We started from a small helical binder of 91 residues, computed to sit on the epsilon subunit of DNA-directed RNA polymerase from Bacillales. Nothing here was tested at the bench: the structures are models, and every gain or loss in binding is a model's prediction.

Target sequence: MIYKVFYQENMIETPLRENTKSLMIEASSIEDVRKKLTNHGYNIEFIEMMRDAQIAFEKNDPDFKLEEI
Starting binder: ESALERYINRRLSPKNRKKAQKIVKKIKKLIKKLKKLKAQGPGSPQQQQQMAAIRAQIYALLRQLEKQPGLPVEPVEQFFAAVFDIIEALQ

In the model, the binder leaned on the target with two helices and the loop between them. On helix 3, Y59, L62 and R63 covered the target's F57, and E66 paired with the target's R17. In the loop, the backbones of G70 and L71 bonded to the target's E18 and R17. On helix 4, V73 and E77 met the target's F6, E74 lay on its F46, V76 touched its R17, and F80 and F84 reached its F57. Near the end of that helix, D85 paired with the target's R51, and E88 bonded to the backbone of its D52 and A53. This was our first running best.

The first candidate was E77N+F80V, both on helix 4. It came out behind in the prediction, so the starting design stayed the running best. E77 had touched the target's F6 and paired with its R17, close to the like-charged E48; F80 had covered the target's F57. The new side chains couldn't be placed reliably. Valine is smaller than phenylalanine, which may have left F57 less covered.

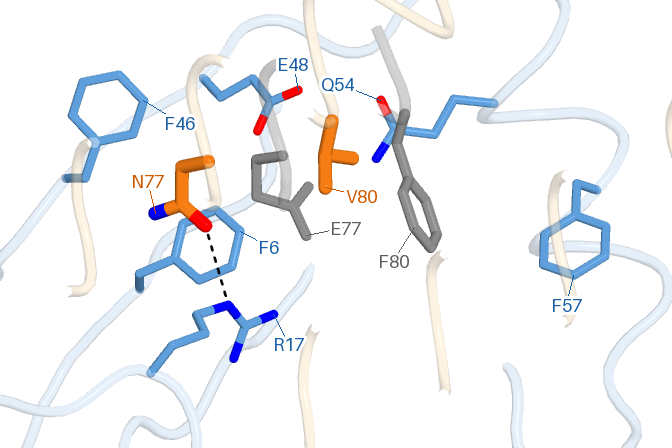
Close-up of E77N and F80V, with the old side chains in gray, the new ones in orange and the target's F6, R17, F46, E48, Q54 and F57 in blue. In every panel, a dashed line is a polar contact in that particular model; only those that persist from model to model count as bonds in the text.

Next came V76G+E88R, also on helix 4. It was predicted to be strongly deleterious, and we kept the starting design. V76 had rested on the target's R17, while E88 had touched R51 and A53 and bonded to the backbone of D52 and A53. The new contacts weren't modelled clearly. Glycine has no side chain to cover R17, which may be part of the loss.

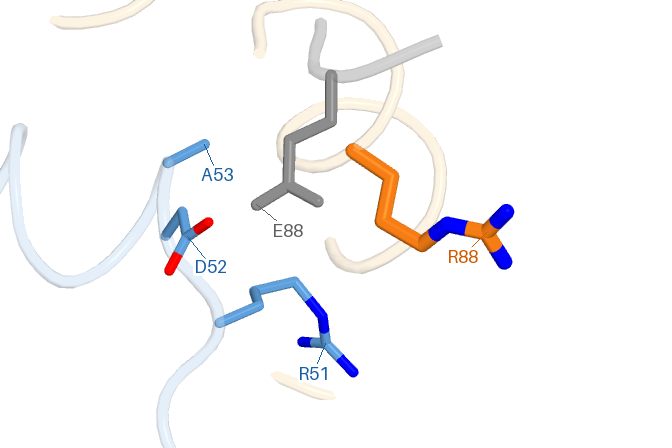
Close-up of E88R, laid onto the earlier design's pose, with the target's R51, D52 and A53.

The next candidate, G70I+F84I, paired a loop swap with one on helix 4. It was expected to hurt, and the running best was unchanged. G70 had offered a backbone hydrogen bond to the target's E18, and F84 had spanned the target's R51, A53, Q54 and F57. Neither replacement had a dependable position. One guess is that a bulky side chain in place of glycine disturbed the loop.

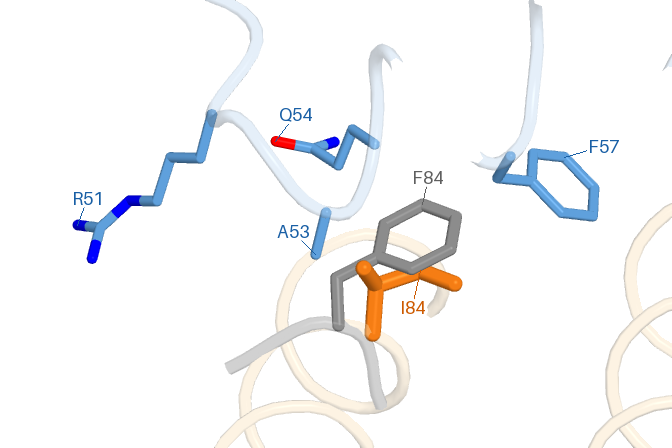
Close-up of F84I, with the target's R51, A53, Q54 and F57.

Then we looked at L71D+A81E, one swap in the loop and one on helix 4. It came out far behind in the prediction, leaving the starting design in place. L71 had bonded backbone to backbone with the target's R17, and A81 had only brushed its R51. Both new acids faced a positive neighbor, so simple charge doesn't explain the drop, and the model gave no clear new contacts.

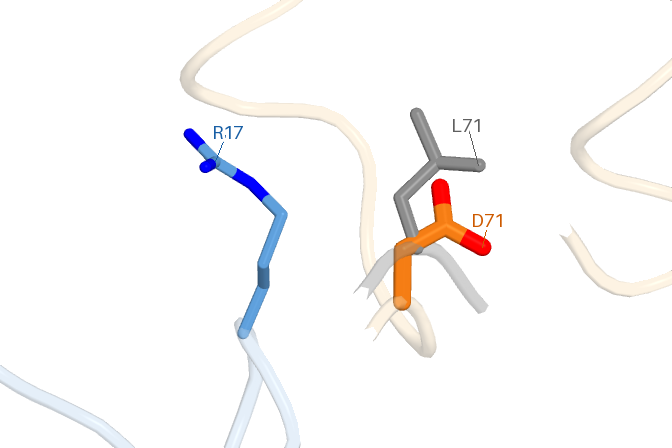
Close-up of L71D, with the target's R17.

On helix 3, the candidate was R63K+E66R. The pair was predicted to be deleterious and wasn't carried forward. K63 still touched the target's F57 but lost the hydrogen bond to its backbone. R66 gave up the salt bridge with the target's R17, gained one with its E58, and sat near its K4. Putting a positive charge beside K4 probably worked against the swap.

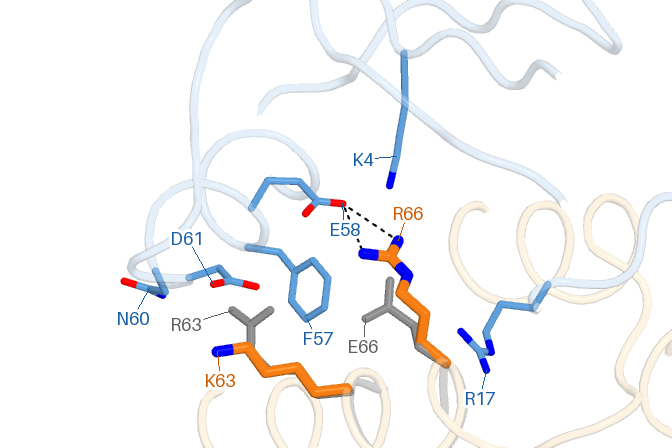
Close-up of R63K and E66R, with the target's K4, R17, F57, E58, N60 and D61.

P69W+A81W put a large aromatic ring in the loop and another on helix 4. This candidate was expected to hurt, so the starting design held. W81 gained contact with the target's E48 and R51, and R63 picked up a salt bridge with its D61. But W69 found no lasting partner, and V73 lost its backbone bond to the target's P15. That lost bond may have outweighed the added surface.

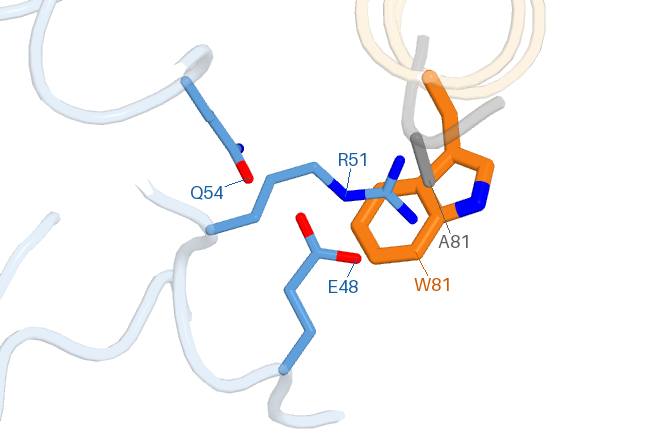
Close-up of A81W, with the target's E48, R51 and Q54.

With E77D+E88R, we were back on helix 4. It came out behind in the prediction, and the running best didn't move. D77 touched the target's F6 and F46 but no longer paired with its R17, and it stayed near E48. R88 paired with the target's D52 but lost E88's contacts with R51 and A53 and its bonds to the backbone. Aspartate is shorter than glutamate, which may explain the lost R17 pairing.

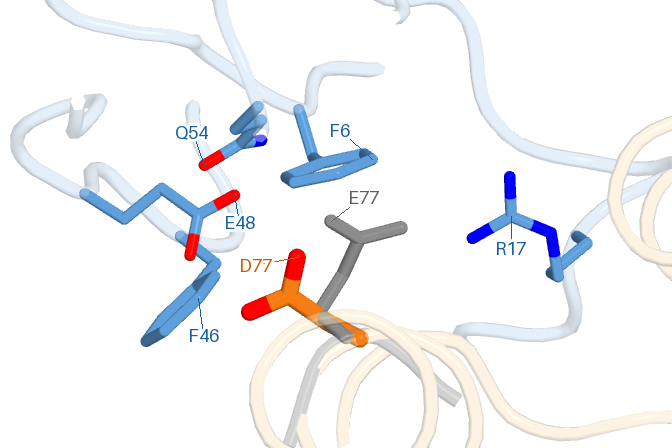
Close-up of E77D, with the target's F6, R17, F46, E48 and Q54.

The next candidate was E66F+A81E, on helices 3 and 4. The prediction was heavily deleterious, and the starting design stayed. E66 had paired with the target's R17 and touched its F57; A81 had made only slight contact with its R51. Neither new side chain settled in the model, so the contacts can't tell us which swap did the damage.

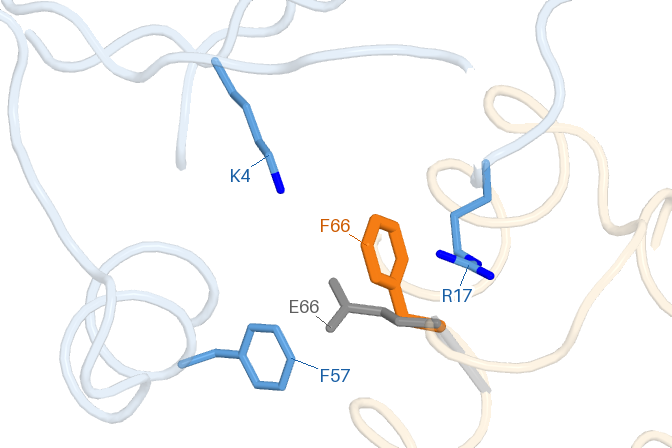
Close-up of E66F, with the target's K4, R17 and F57.

Y59W+A81G again changed one residue on each of those helices. This pair was predicted to be beneficial, and it became the running best. W59 kept Y59's contact with the target's F57, G81 still grazed its R51, and R63 gained a salt bridge with its D61. Tryptophan offers a larger aromatic surface than tyrosine, which may have helped, though the two swaps weren't separated.

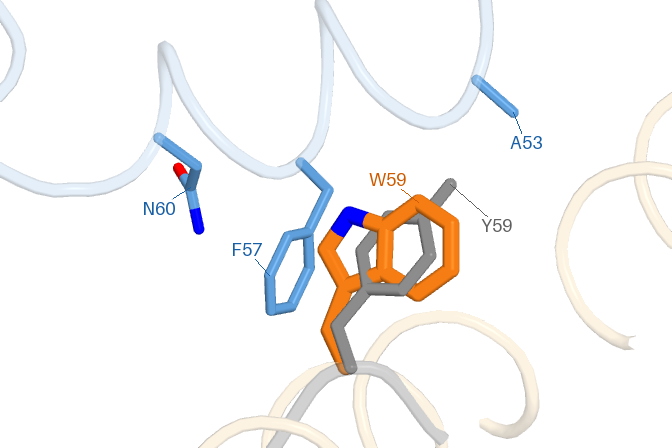
Close-up of Y59W, with the target's A53, F57 and N60.

On that new background we had L71I+G81S. It was predicted to be neutral, so the running best was kept. I71 held the same backbone bonds with the target's R17, while S81 lost G81's faint touch on R51. E66 moved off the target's F57 and away from E58, and D85 lost its contact with R51. Leucine and isoleucine are alike in size and greasiness, which fits the small effect.

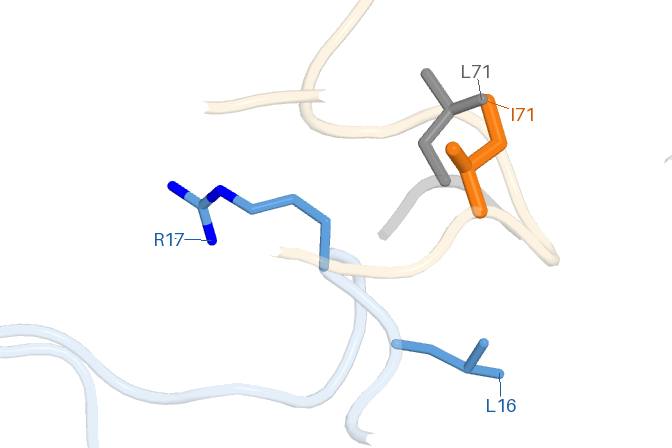
Close-up of L71I, with the target's L16 and R17.

E66K+E77Q changed an acid on each helix. The candidate came out behind in the prediction and was dropped. K66 lay against the target's R17 and F57 and near its K4, in place of E66's salt bridge with R17. Q77 kept contact with the target's F6 and E48, added F46, and formed a hydrogen bond with E48. Elsewhere, D85 lost its touch on R51, and E88 its bond to D52's backbone. Lysine's positive charge near R17 and K4 is a likely drawback.

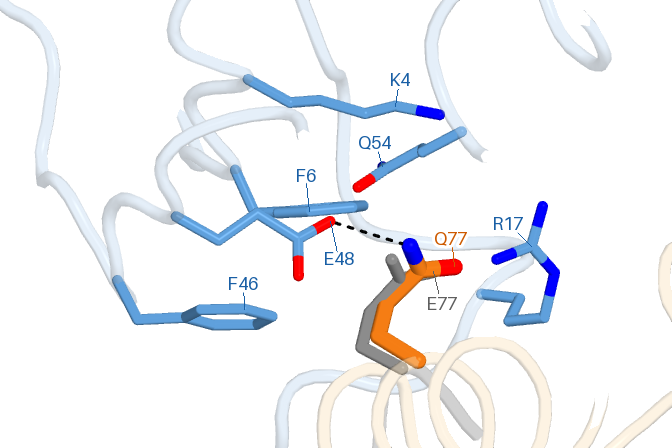
Close-up of E77Q, with the target's K4, F6, R17, F46, E48 and Q54.

Position 66 came up again in E66Q+F84L. The predicted effect was neutral, and we carried nothing forward. Q66 lost the salt bridge but touched the target's R17 and F57 and made a backbone bond to R17. L84 kept F84's contacts with the target's A53, Q54 and F57. E77 gained a salt bridge with the target's K4, while D85 lost contact with R51 and E88 its bond to D52's backbone. Leucine is still greasy, which may be why it held that patch.

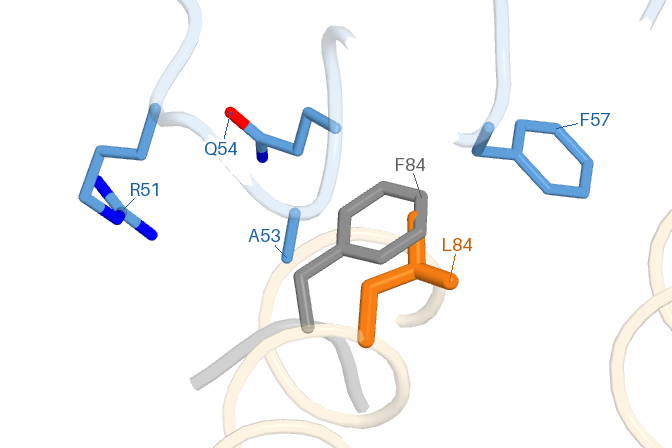
Close-up of F84L, with the target's R51, A53, Q54 and F57.

The next candidate, E77K+F84Y, sat entirely on helix 4. It was expected to hurt badly, and the running best stood. K77 touched the target's E48 but lost F6 and the pairing with R17. Y84 met the target's R51 and Q54 but left A53 and F57. E66 gained a salt bridge with K4, and V73 shifted from F6 to F46. Tyrosine's polar hydroxyl may suit the greasy patch around F57 less well.

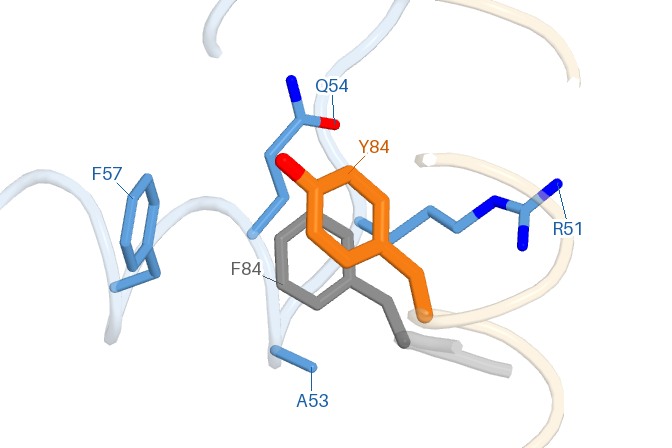
Close-up of F84Y, with the target's R51, A53, Q54 and F57.

V76I+E88D was a pair of modest changes on the same helix. It came out ahead in the prediction and became the running best. I76 stayed on the target's R17. D88 kept its bond to A53's backbone but lost the one to D52's, and sat near D52's like charge. V73 gained the target's F46, F84 its R51, and I87 its A53, while E66 lost its pairing with R17. Isoleucine's extra bulk over valine may have helped; the pair doesn't say which swap mattered.

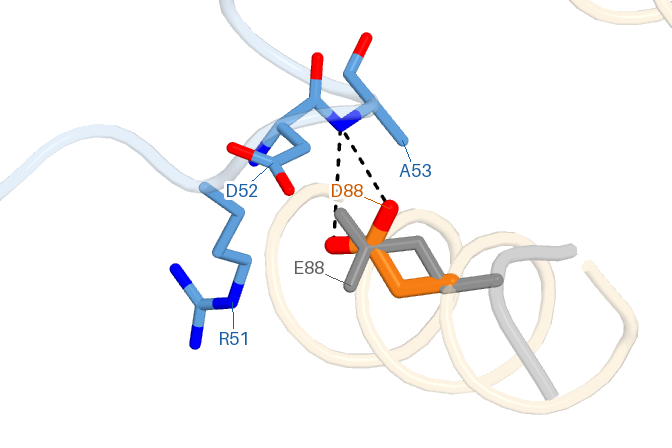
Close-up of E88D, with the target's R51, D52 and A53.

The next candidate was E77I+F80M. It was expected to help, and we carried both swaps forward. In the running best, E77 had already lost its pairing with the target's R17 and sat by E48. I77 kept the contacts with the target's F6 and F46, and M80 held its F57. E66 regained its salt bridge with R17, and V73 traded L16 for P15. Removing a negative charge beside E48 while keeping a greasy side chain on F6 and F46 is a plausible reason.

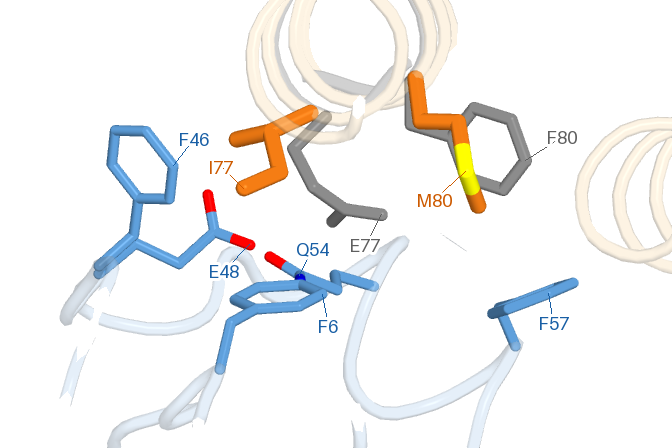
Close-up of E77I and F80M, with the target's F6, F46, E48, Q54 and F57.

Q68D+M80W joined a loop swap to one on helix 4. It was predicted to be strongly deleterious, so the running best stayed. W80 still covered the target's F57. D68, however, lost Q68's light touch on the target's E18, and E66, G70 and L71 lost their bonds to R17, E18 and R17 respectively. A new negative charge near E18 could have pushed the loop away.

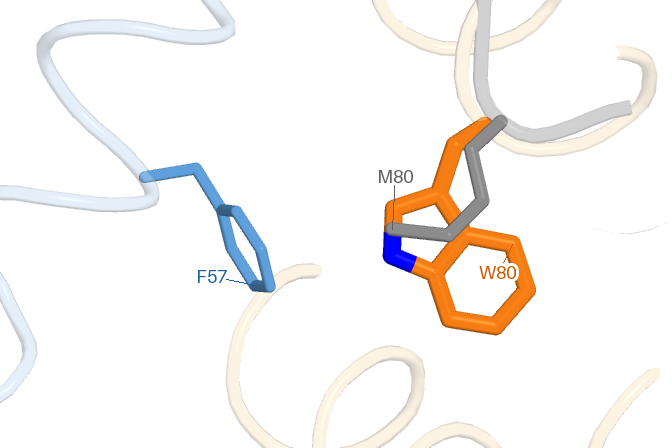
Close-up of M80W, with the target's F57.

With L71W+D85E, one swap was in the loop and the other on helix 4. The pair came out behind in the prediction and went no further. W71 kept the backbone bonds with the target's R17, but E85 lost both contact and salt bridge with its R51. G81 and F84 let go of R51 too, and E74 left F46. Glutamate carries the same charge as aspartate, so its extra length may be what cost the pairing.

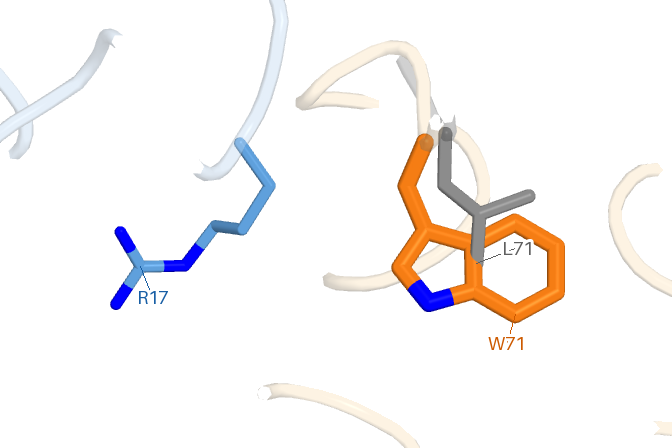
Close-up of L71W, with the target's R17.

F84M+D88N again changed helix 4. This candidate was expected to hurt badly, and the running best was kept. M84 held the target's A53, Q54 and F57 but lost R51. N88 still touched A53 but lost the bond to its backbone. V73 left the target's F46, G81 lost its backbone bond to R51, and W59 shifted from A53 to A56. Asparagine lacks aspartate's charge, which may have weakened its hold there.

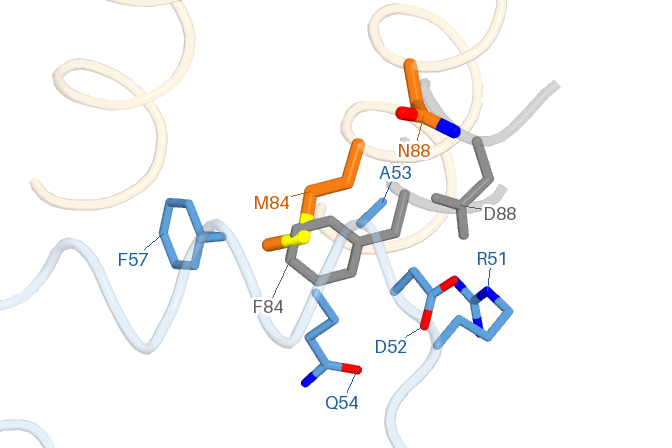
Close-up of F84M and D88N, with the target's R51, D52, A53, Q54 and F57.

That left the candidate from E77I+F80M as the overall best, predicted to be far better than the start. It carried six changes: Y59W, V76I, E77I, F80M, A81G and E88D.

Best design: ESALERYINRRLSPKNRKKAQKIVKKIKKLIKKLKKLKAQGPGSPQQQQQMAAIRAQIWALLRQLEKQPGLPVEPIIQFMGAVFDIIDALQ

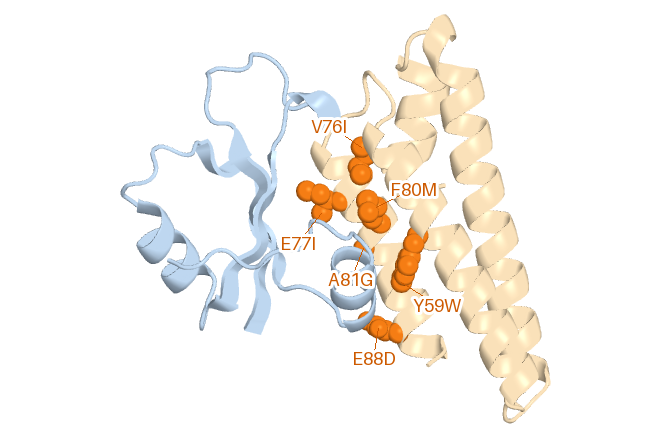
The whole final complex, with the target in pale blue, the binder in pale orange and the side chains that differ from the start as orange spheres.

So what did this target want from a binder? The predictions favored a broad greasy surface over its F57, supplied by W59, L62, M80 and F84. At 84, leucine was tolerated in a neutral pair, while isoleucine, tyrosine and methionine all sat in losing ones. At 80, methionine was in a winning pair, and valine and tryptophan in losing ones.

Position 77 faced the target's F6 and F46 with E48 close by. Isoleucine was favored there, while asparagine, aspartate, glutamine and lysine each came in a losing pair. Isoleucine at 76, over R17, also belonged to a winning pair.

Charge mattered around the edges. An acid at 66 could pair with the target's R17; glutamine there was neutral in its pair, but lysine and arginine are best avoided. D85 suited R51, and an acid at 88 could bond to A53's backbone, where arginine appeared in two losing pairs. Glutamate at 81 was in two badly losing pairs, so it looks risky.

The loop worked mainly through its backbone, at G70 and L71, so the predictions favor leaving it alone. Since every candidate changed two residues at once, these are leanings for single positions, not proofs.